# Nanobody mutations at the surface of a DUF4160 protein

The target was a DUF4160 domain-containing protein from Mesorhizobium.

Target sequence: MPTLKVLDGIKIQVFADDHNPPHFHALKGKYEVLIRIGSWNVLRGQMRRKDLDAVIAWANSHEEELRNEWTRLNG

Starting nanobody, numbered sequentially along the chain: EVQLVESGGGLVQPGRSLTLSCAASGFTISDYKVGWYRQAPGKQRELVAAIYSDSTGYADSVKGRFTISRDNAKNSIYLQMNSLRPEDTALYYCAAFSAQTANRDYWGQGTQVTVSS

Co-folded model of the target and the binder:
């Protein structure tokens, strides 16, 4: 299952057979954003500022989990 | 010119403590994701601890033993390392990342921590 966490209606997902650099997806309604694991910069897409801030705060406190899942699925 | 300069590494016995410091210049650390990473011989570089805004994160192997902190007035970050184990032996890097662009990650040269009896 690609969804690691649902954060206040935001789905946080890591996909298998995905491309470098390591990243995760955040989805809420029509919004999707791809965020680089580690630096937290947006690679593609957009999300409302409040939701993006919440996603990045969560990601920063779970970086090891995100990176391990990326490696498991794409390493 | 951006610089990150680590200090505080050394040789210590298991169970002892060290404090690492990282002084930043050329940018304001409060605007960046900042943290500590480490690399042991023959291993990939790995997260130790990171601060972004009010969020902190730790590797599972250091939770409860290491504490990251930030002093914005001194433009510095710190890593308090308690209950050190031989497995903590590594070159410890300070790093800074901008969430606004992917153009530049900043890394220090590293400070060696060796935990051995």
């Amino acid at each position: 299952m690609p969804t690691l966490k649902v954060l206040d209606g935001i789905k946080i997902q890591v996909f298998a057979d995905d491309h470098n650099p390591p990243h995760f997806h955040a989805l809420k309604g029509k919004y999707e954003v791809l965020i680089r694991i580690g630096s937290w910069n947006v690679l593609r897409g957009q999300m409302r500022r409040k939701d993006l801030d919440a996603v990045i705060a969560w990601a920063n406190s779970h970086e090891e989990e995100l990176r391990n899942e990326w490696t498991r699925l794409n390493g | 010119e951006v610089q990150l300069v680590e200090s505080g590494g050394g040789l210590v016995q298991p169970g002892r403590s060290l404090t690492l410091s990282c002084a930043a210049s050329g940018f304001t650390i409060s605007d960046y994701k900042v943290g500590w990473y480490r690399q042991a011989p023959g291993k990939q570089r790995e997260l130790v601890a990171a601060i972004y805004s009010d969020s902190t994160g730790y590797a599972d192997s250091v939770k409860g033993r290491f504490t990251i902190s930030r002093d914005n007035a001194k433009n510095s970050i710190y890593l308090q390392m308690n209950s050190l184990r031989p497995e903590d032996t590594a070159l410890y890097y300070c790093a800074a990342f901008s969430a606004q662009t992917a153009n530049r990650d900043y890394w220090g040269q590293g400070t060696q921590v060796t935990v051995s009896s």

All structures and binding outcomes described here were computed, and none was measured.

## Step 1: A to K at position 102

Grafting A to K at position 102 onto the starting nanobody loosened its predicted grip on the target. In CDR3, A102 had only brushed target R36 and N41. The variant could not be placed reliably, though a positive lysine near the target's arginine may have been repelled. The starting design remained the parent sequence.

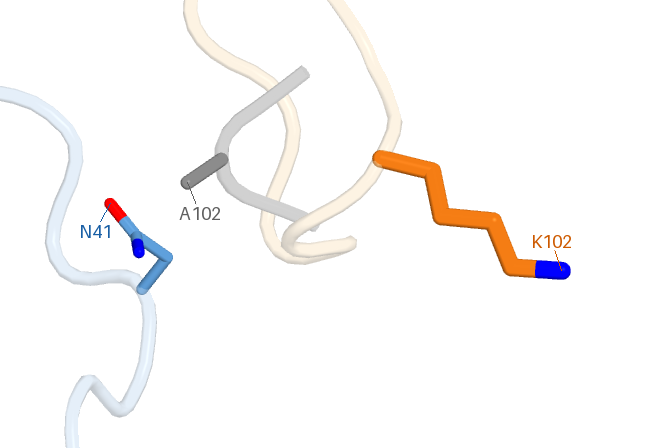
A to K at position 102, overlaid on the parent's pose, with the old side chain gray, the new one orange and target N41 blue. These views use one predicted model apiece and draw its polar contacts as dashes; the text counts only contacts that most of the models share.

## Step 2: G to A at position 57

According to the prediction, the variant with G to A at position 57 bound far worse than the parent sequence. G57, in CDR2, had lain lightly against N60 and S61 of the target's helical surface, and the alanine variant found no dependable binding mode. Even a methyl group may have been too much for this close approach, and glycine was kept.

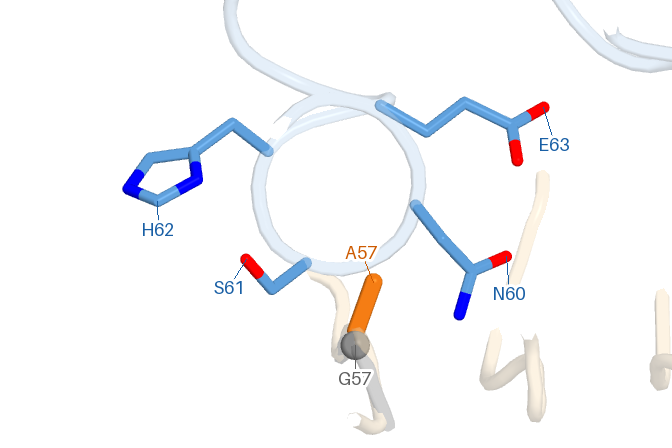
G to A at position 57, overlaid on the parent's pose beside target N60, S61, H62 and E63.

## Step 3: T to Q at position 101

T to Q at position 101 likely favored complex formation, as modelled. In CDR3, T101 had grazed target N41, while the glutamine made no lasting contact with the target, so the contacts did not explain the gain. The mutation entered the parent sequence.

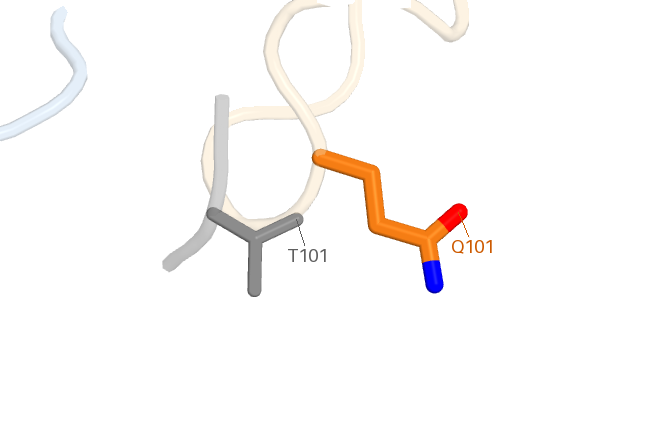
T to Q at position 101, with no target residue near enough to be drawn.

## Step 4: Y to Q at position 52

Y to Q at position 52 seemed to diminish predicted affinity sharply. The CDR2 tyrosine had rested against target W40, I56 and N60, spanning a loop and a helix. No reliable complex emerged with glutamine, whose flexible, polar side chain was presumably a poor substitute for a ring on this partly hydrophobic patch. Tyrosine stayed.

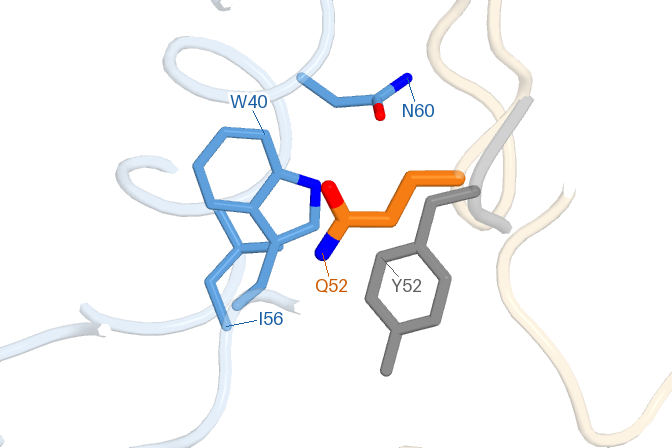
Y to Q at position 52, overlaid on the parent's pose beside target W40, I56 and N60.

## Step 5: S to I at position 55

Introducing S to I at position 55 greatly loosened the parent's modelled grip. In CDR2, S55 had nestled against target A57 and N60, hydrogen bonding to the backbone of the former and, through both side chain and backbone, to the latter. The variant had no trustworthy placement and was dropped. Isoleucine lacks a hydroxyl, which probably left this polar site unsatisfied.

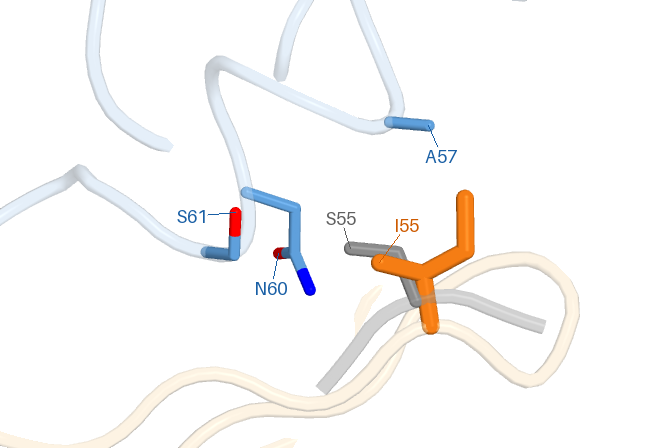
S to I at position 55, overlaid on the parent's pose beside target A57, N60 and S61.

## Step 6: Y to A at position 52

The variant with Y to A at position 52 was predicted to bind far worse than the parent sequence. Its position on the target was uncertain, but a methyl group could hardly cover target W40, I56 and N60 as the ring had. Together with the glutamine result, this suggested a need for a broad packing surface, and tyrosine was retained.

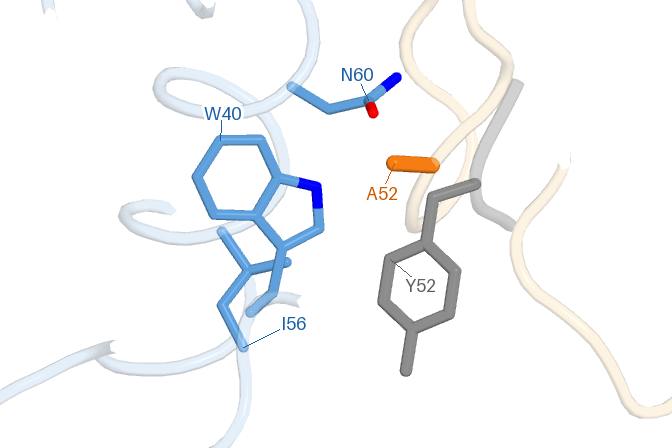
Y to A at position 52, overlaid on the parent's pose beside target W40, I56 and N60.

## Step 7: K to N at position 33

In the calculation, K to N at position 33 likely disfavored complex formation, and by a wide margin. K33, in CDR1, had formed a salt bridge with target E63, hydrogen bonded to the backbone of target G38 and leaned on target W40. The variant gave no convincing complex and was discarded. Short and neutral, asparagine probably supplied neither the reach nor the charge to link these partners.

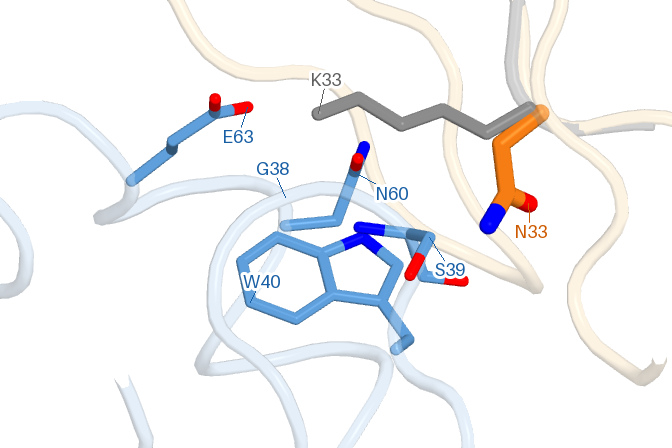
K to N at position 33, overlaid on the parent's pose among target G38, S39, W40, N60 and E63.

## Step 8: A to F at position 59

A to F at position 59 appeared to reduce computed affinity severely. The binder's A59, in CDR2, had made only glancing contact with target E64. The variant could not be positioned with confidence, perhaps because a bulky ring found no room beside that glutamate. Alanine remained.

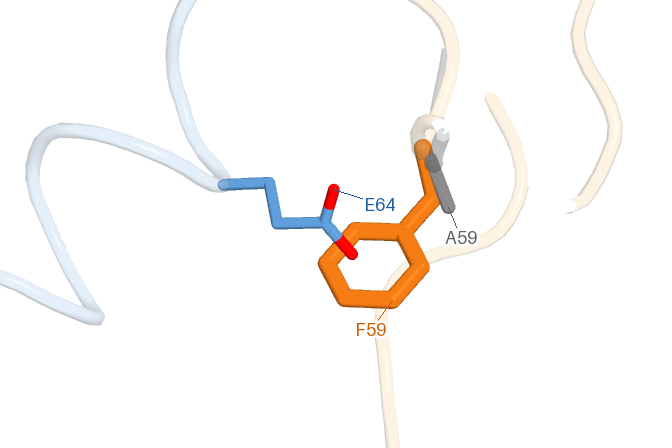
A to F at position 59, overlaid on the parent's pose beside target E64.

## Step 9: S to V at position 55

Grafting S to V at position 55 onto the parent sequence greatly weakened its predicted hold. No settled arrangement replaced serine's contacts with target A57 and N60. Valine is smaller than isoleucine but equally unable to hydrogen bond through its side chain, which again pointed to the missing hydroxyl. Serine was kept.

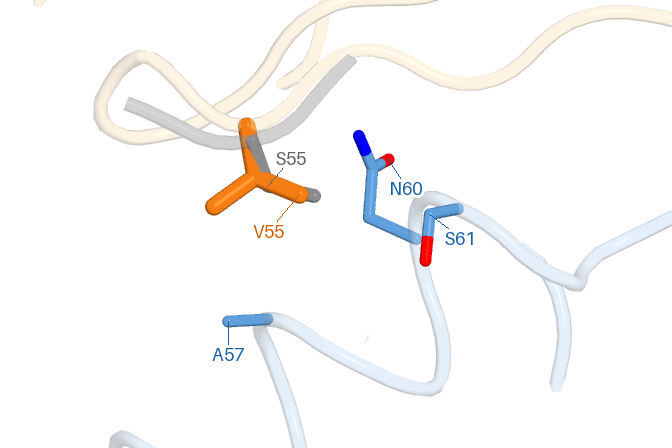
S to V at position 55, overlaid on the parent's pose beside target A57, N60 and S61.

## Step 10: S to N at position 98

According to the prediction, the variant with S to N at position 98 bound better than the parent sequence. The CDR3 serine had merely skimmed target S39 and N41, whereas N98 made a backbone hydrogen bond to target N41. Because this bond came from the main chain, asparagine may have helped indirectly, by adjusting the shape of the loop. It was carried forward with Q101.

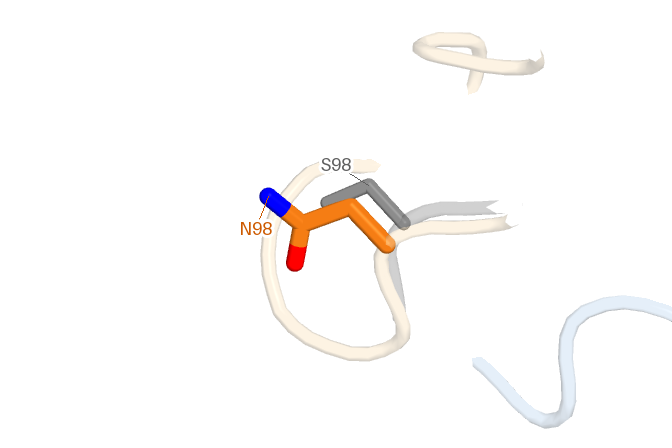
S to N at position 98, with no target residue near enough to be drawn.

## Step 11: A to V at position 99

A to V at position 99 likely favored complex formation in the model. Valine preserved this CDR3 residue's backbone hydrogen bond to target N41 and added packing against target W40, while binder Y52 lost its own contact with that tryptophan. A branched hydrocarbon suits an indole ring, and the exchange was apparently worthwhile. V99 joined N98 and Q101 in the parent sequence.

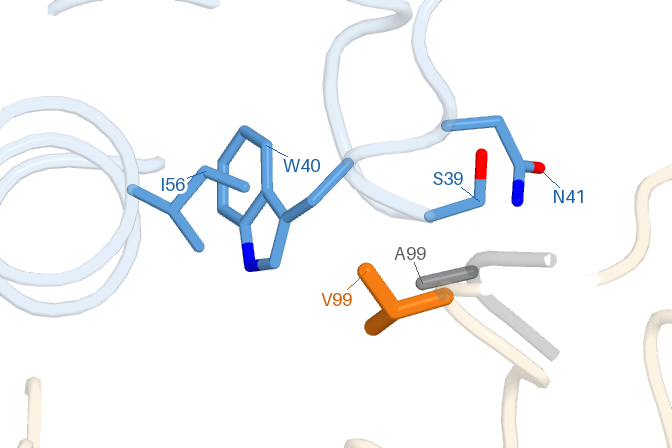
A to V at position 99, with target S39, W40, N41 and I56.

## Step 12: A to Y at position 59

A to Y at position 59 seemed to diminish expected affinity steeply. Alanine had just reached target E64, and the tyrosine variant had no well-defined placement. Tyrosine could in principle hydrogen bond to a glutamate, yet it fared badly like phenylalanine, suggesting that bulk was the difficulty. The mutation was dropped.

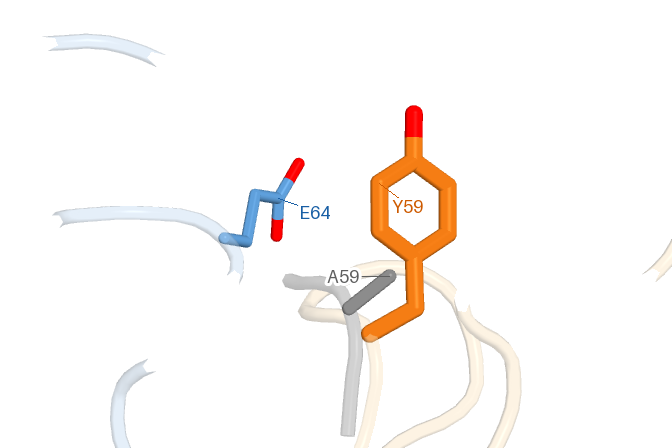
A to Y at position 59, with target E64.

## Step 13: G to A at position 57

Placing G to A at position 57 in the updated parent sequence greatly loosened its computed grip. Glycine had still been grazing target N60 and S61, and alanine again yielded no credible complex. The gains in CDR3 apparently could not offset the cost in CDR2, so glycine stayed.

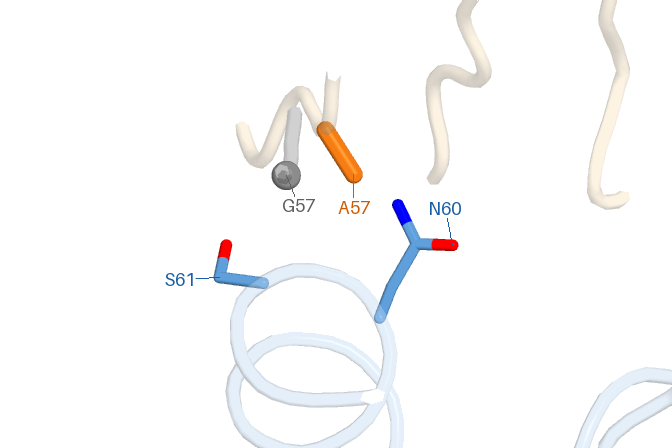
G to A at position 57, with target N60 and S61.

## Step 14: S to T at position 55

The variant with S to T at position 55 was predicted to bind about as well as the parent sequence. Threonine kept the hydrogen bonds to target N60 and the packing against target A57, but lost the packing against the former and the bond to the latter's backbone. Binder T56 gained a backbone hydrogen bond to target S61, possibly in compensation. Threonine resembles valine in shape, so their different outcomes implicated the hydroxyl as the essential feature. With no clear gain, the parent kept serine.

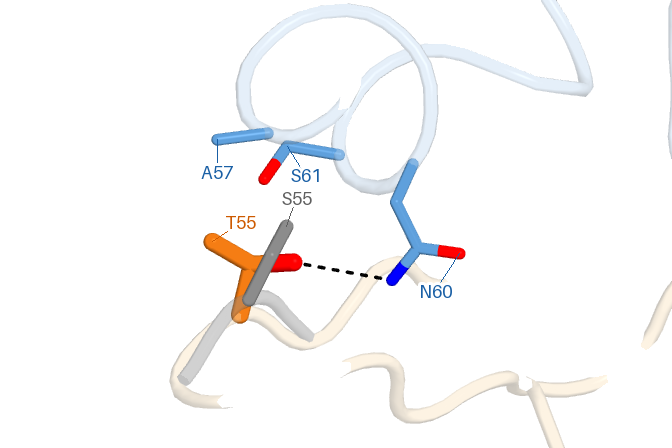
S to T at position 55, with target A57, N60 and S61.

## Step 15: G to N at position 57

As computed, G to N at position 57 likely disfavored complex formation to a large degree. Glycine's light contact with target N60 and S61 gave way to an uncertain binding mode, and the mutation was not retained. As with alanine, a side chain may have crowded the target or disturbed a backbone conformation suited to glycine.

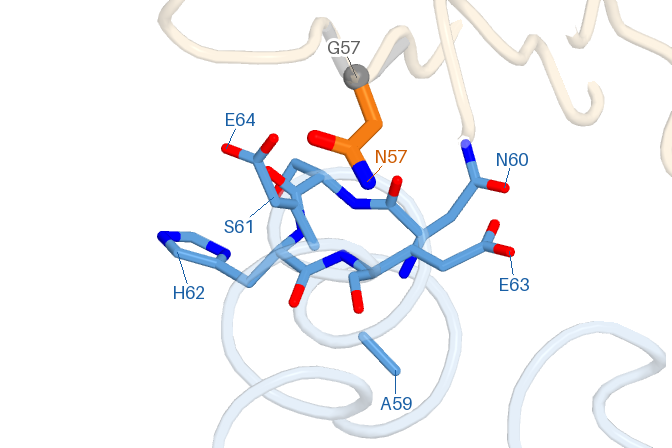
G to N at position 57, overlaid on the parent's pose beside target residues A59 through E64.

## Step 16: S to G at position 55

S to G at position 55 seemed to lower modelled affinity drastically. The variant found no secure placement, and glycine had no side chain to reproduce serine's bonds to target A57 and N60. Small size alone was apparently insufficient, consistent with a need for the hydroxyl. The parent sequence was unchanged.

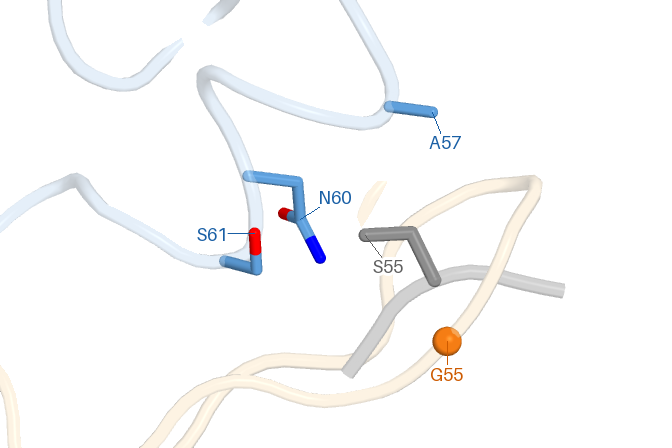
S to G at position 55, overlaid on the parent's pose beside target A57, N60 and S61.

## The resulting design and the target's preferences

The best design combined S to N at position 98, A to V at position 99 and T to Q at position 101. It was predicted to bind far better than the starting nanobody, with a confidently modelled interface.

Final sequence: EVQLVESGGGLVQPGRSLTLSCAASGFTISDYKVGWYRQAPGKQRELVAAIYSDSTGYADSVKGRFTISRDNAKNSIYLQMNSLRPEDTALYYCAAFNVQQANRDYWGQGTQVTVSS

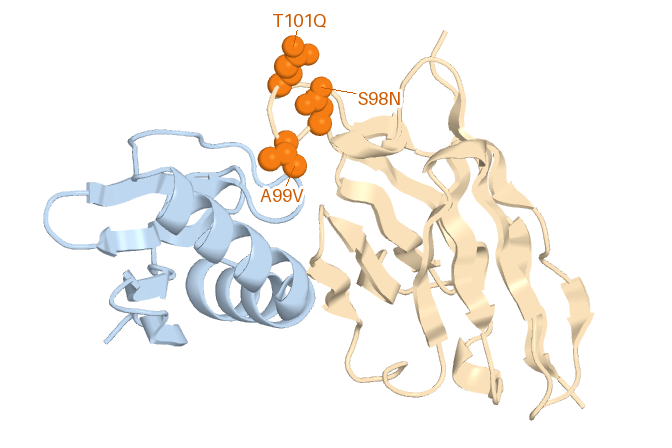
The whole final complex, with the target pale blue, the binder pale orange and the side chains that differ from the start as orange spheres.

The predictions favored a binder anchored by CDR1 and CDR2: a long, positive lysine at position 33 for target E63 and G38, an aromatic tyrosine at 52 against target I56 and N60, and a small hydroxyl side chain, serine or threonine, at 55 for target A57 and N60. In CDR3 they preferred asparagine at 98 and valine at 99, with backbones bonded to target N41 and the valine against target W40, along with glutamine at 101 for reasons that remained unclear.

Other modelled contacts went untested by mutation. Binder framework residues Y37, L47 and D60 met the target's E63 and E64 patch, although D60 brought a like charge close to E64. Binder F97 lay against target S39, and binder D105 formed a salt bridge with target R36.

The predictions argued against shortening binder residues 33 or 52, removing the hydroxyl at 55, replacing glycine at 57, or placing an aromatic ring at 59 or lysine at 102. Positions 57 and 59 scarcely met the target, yet appeared to need small residues for the rest of the interface to fit.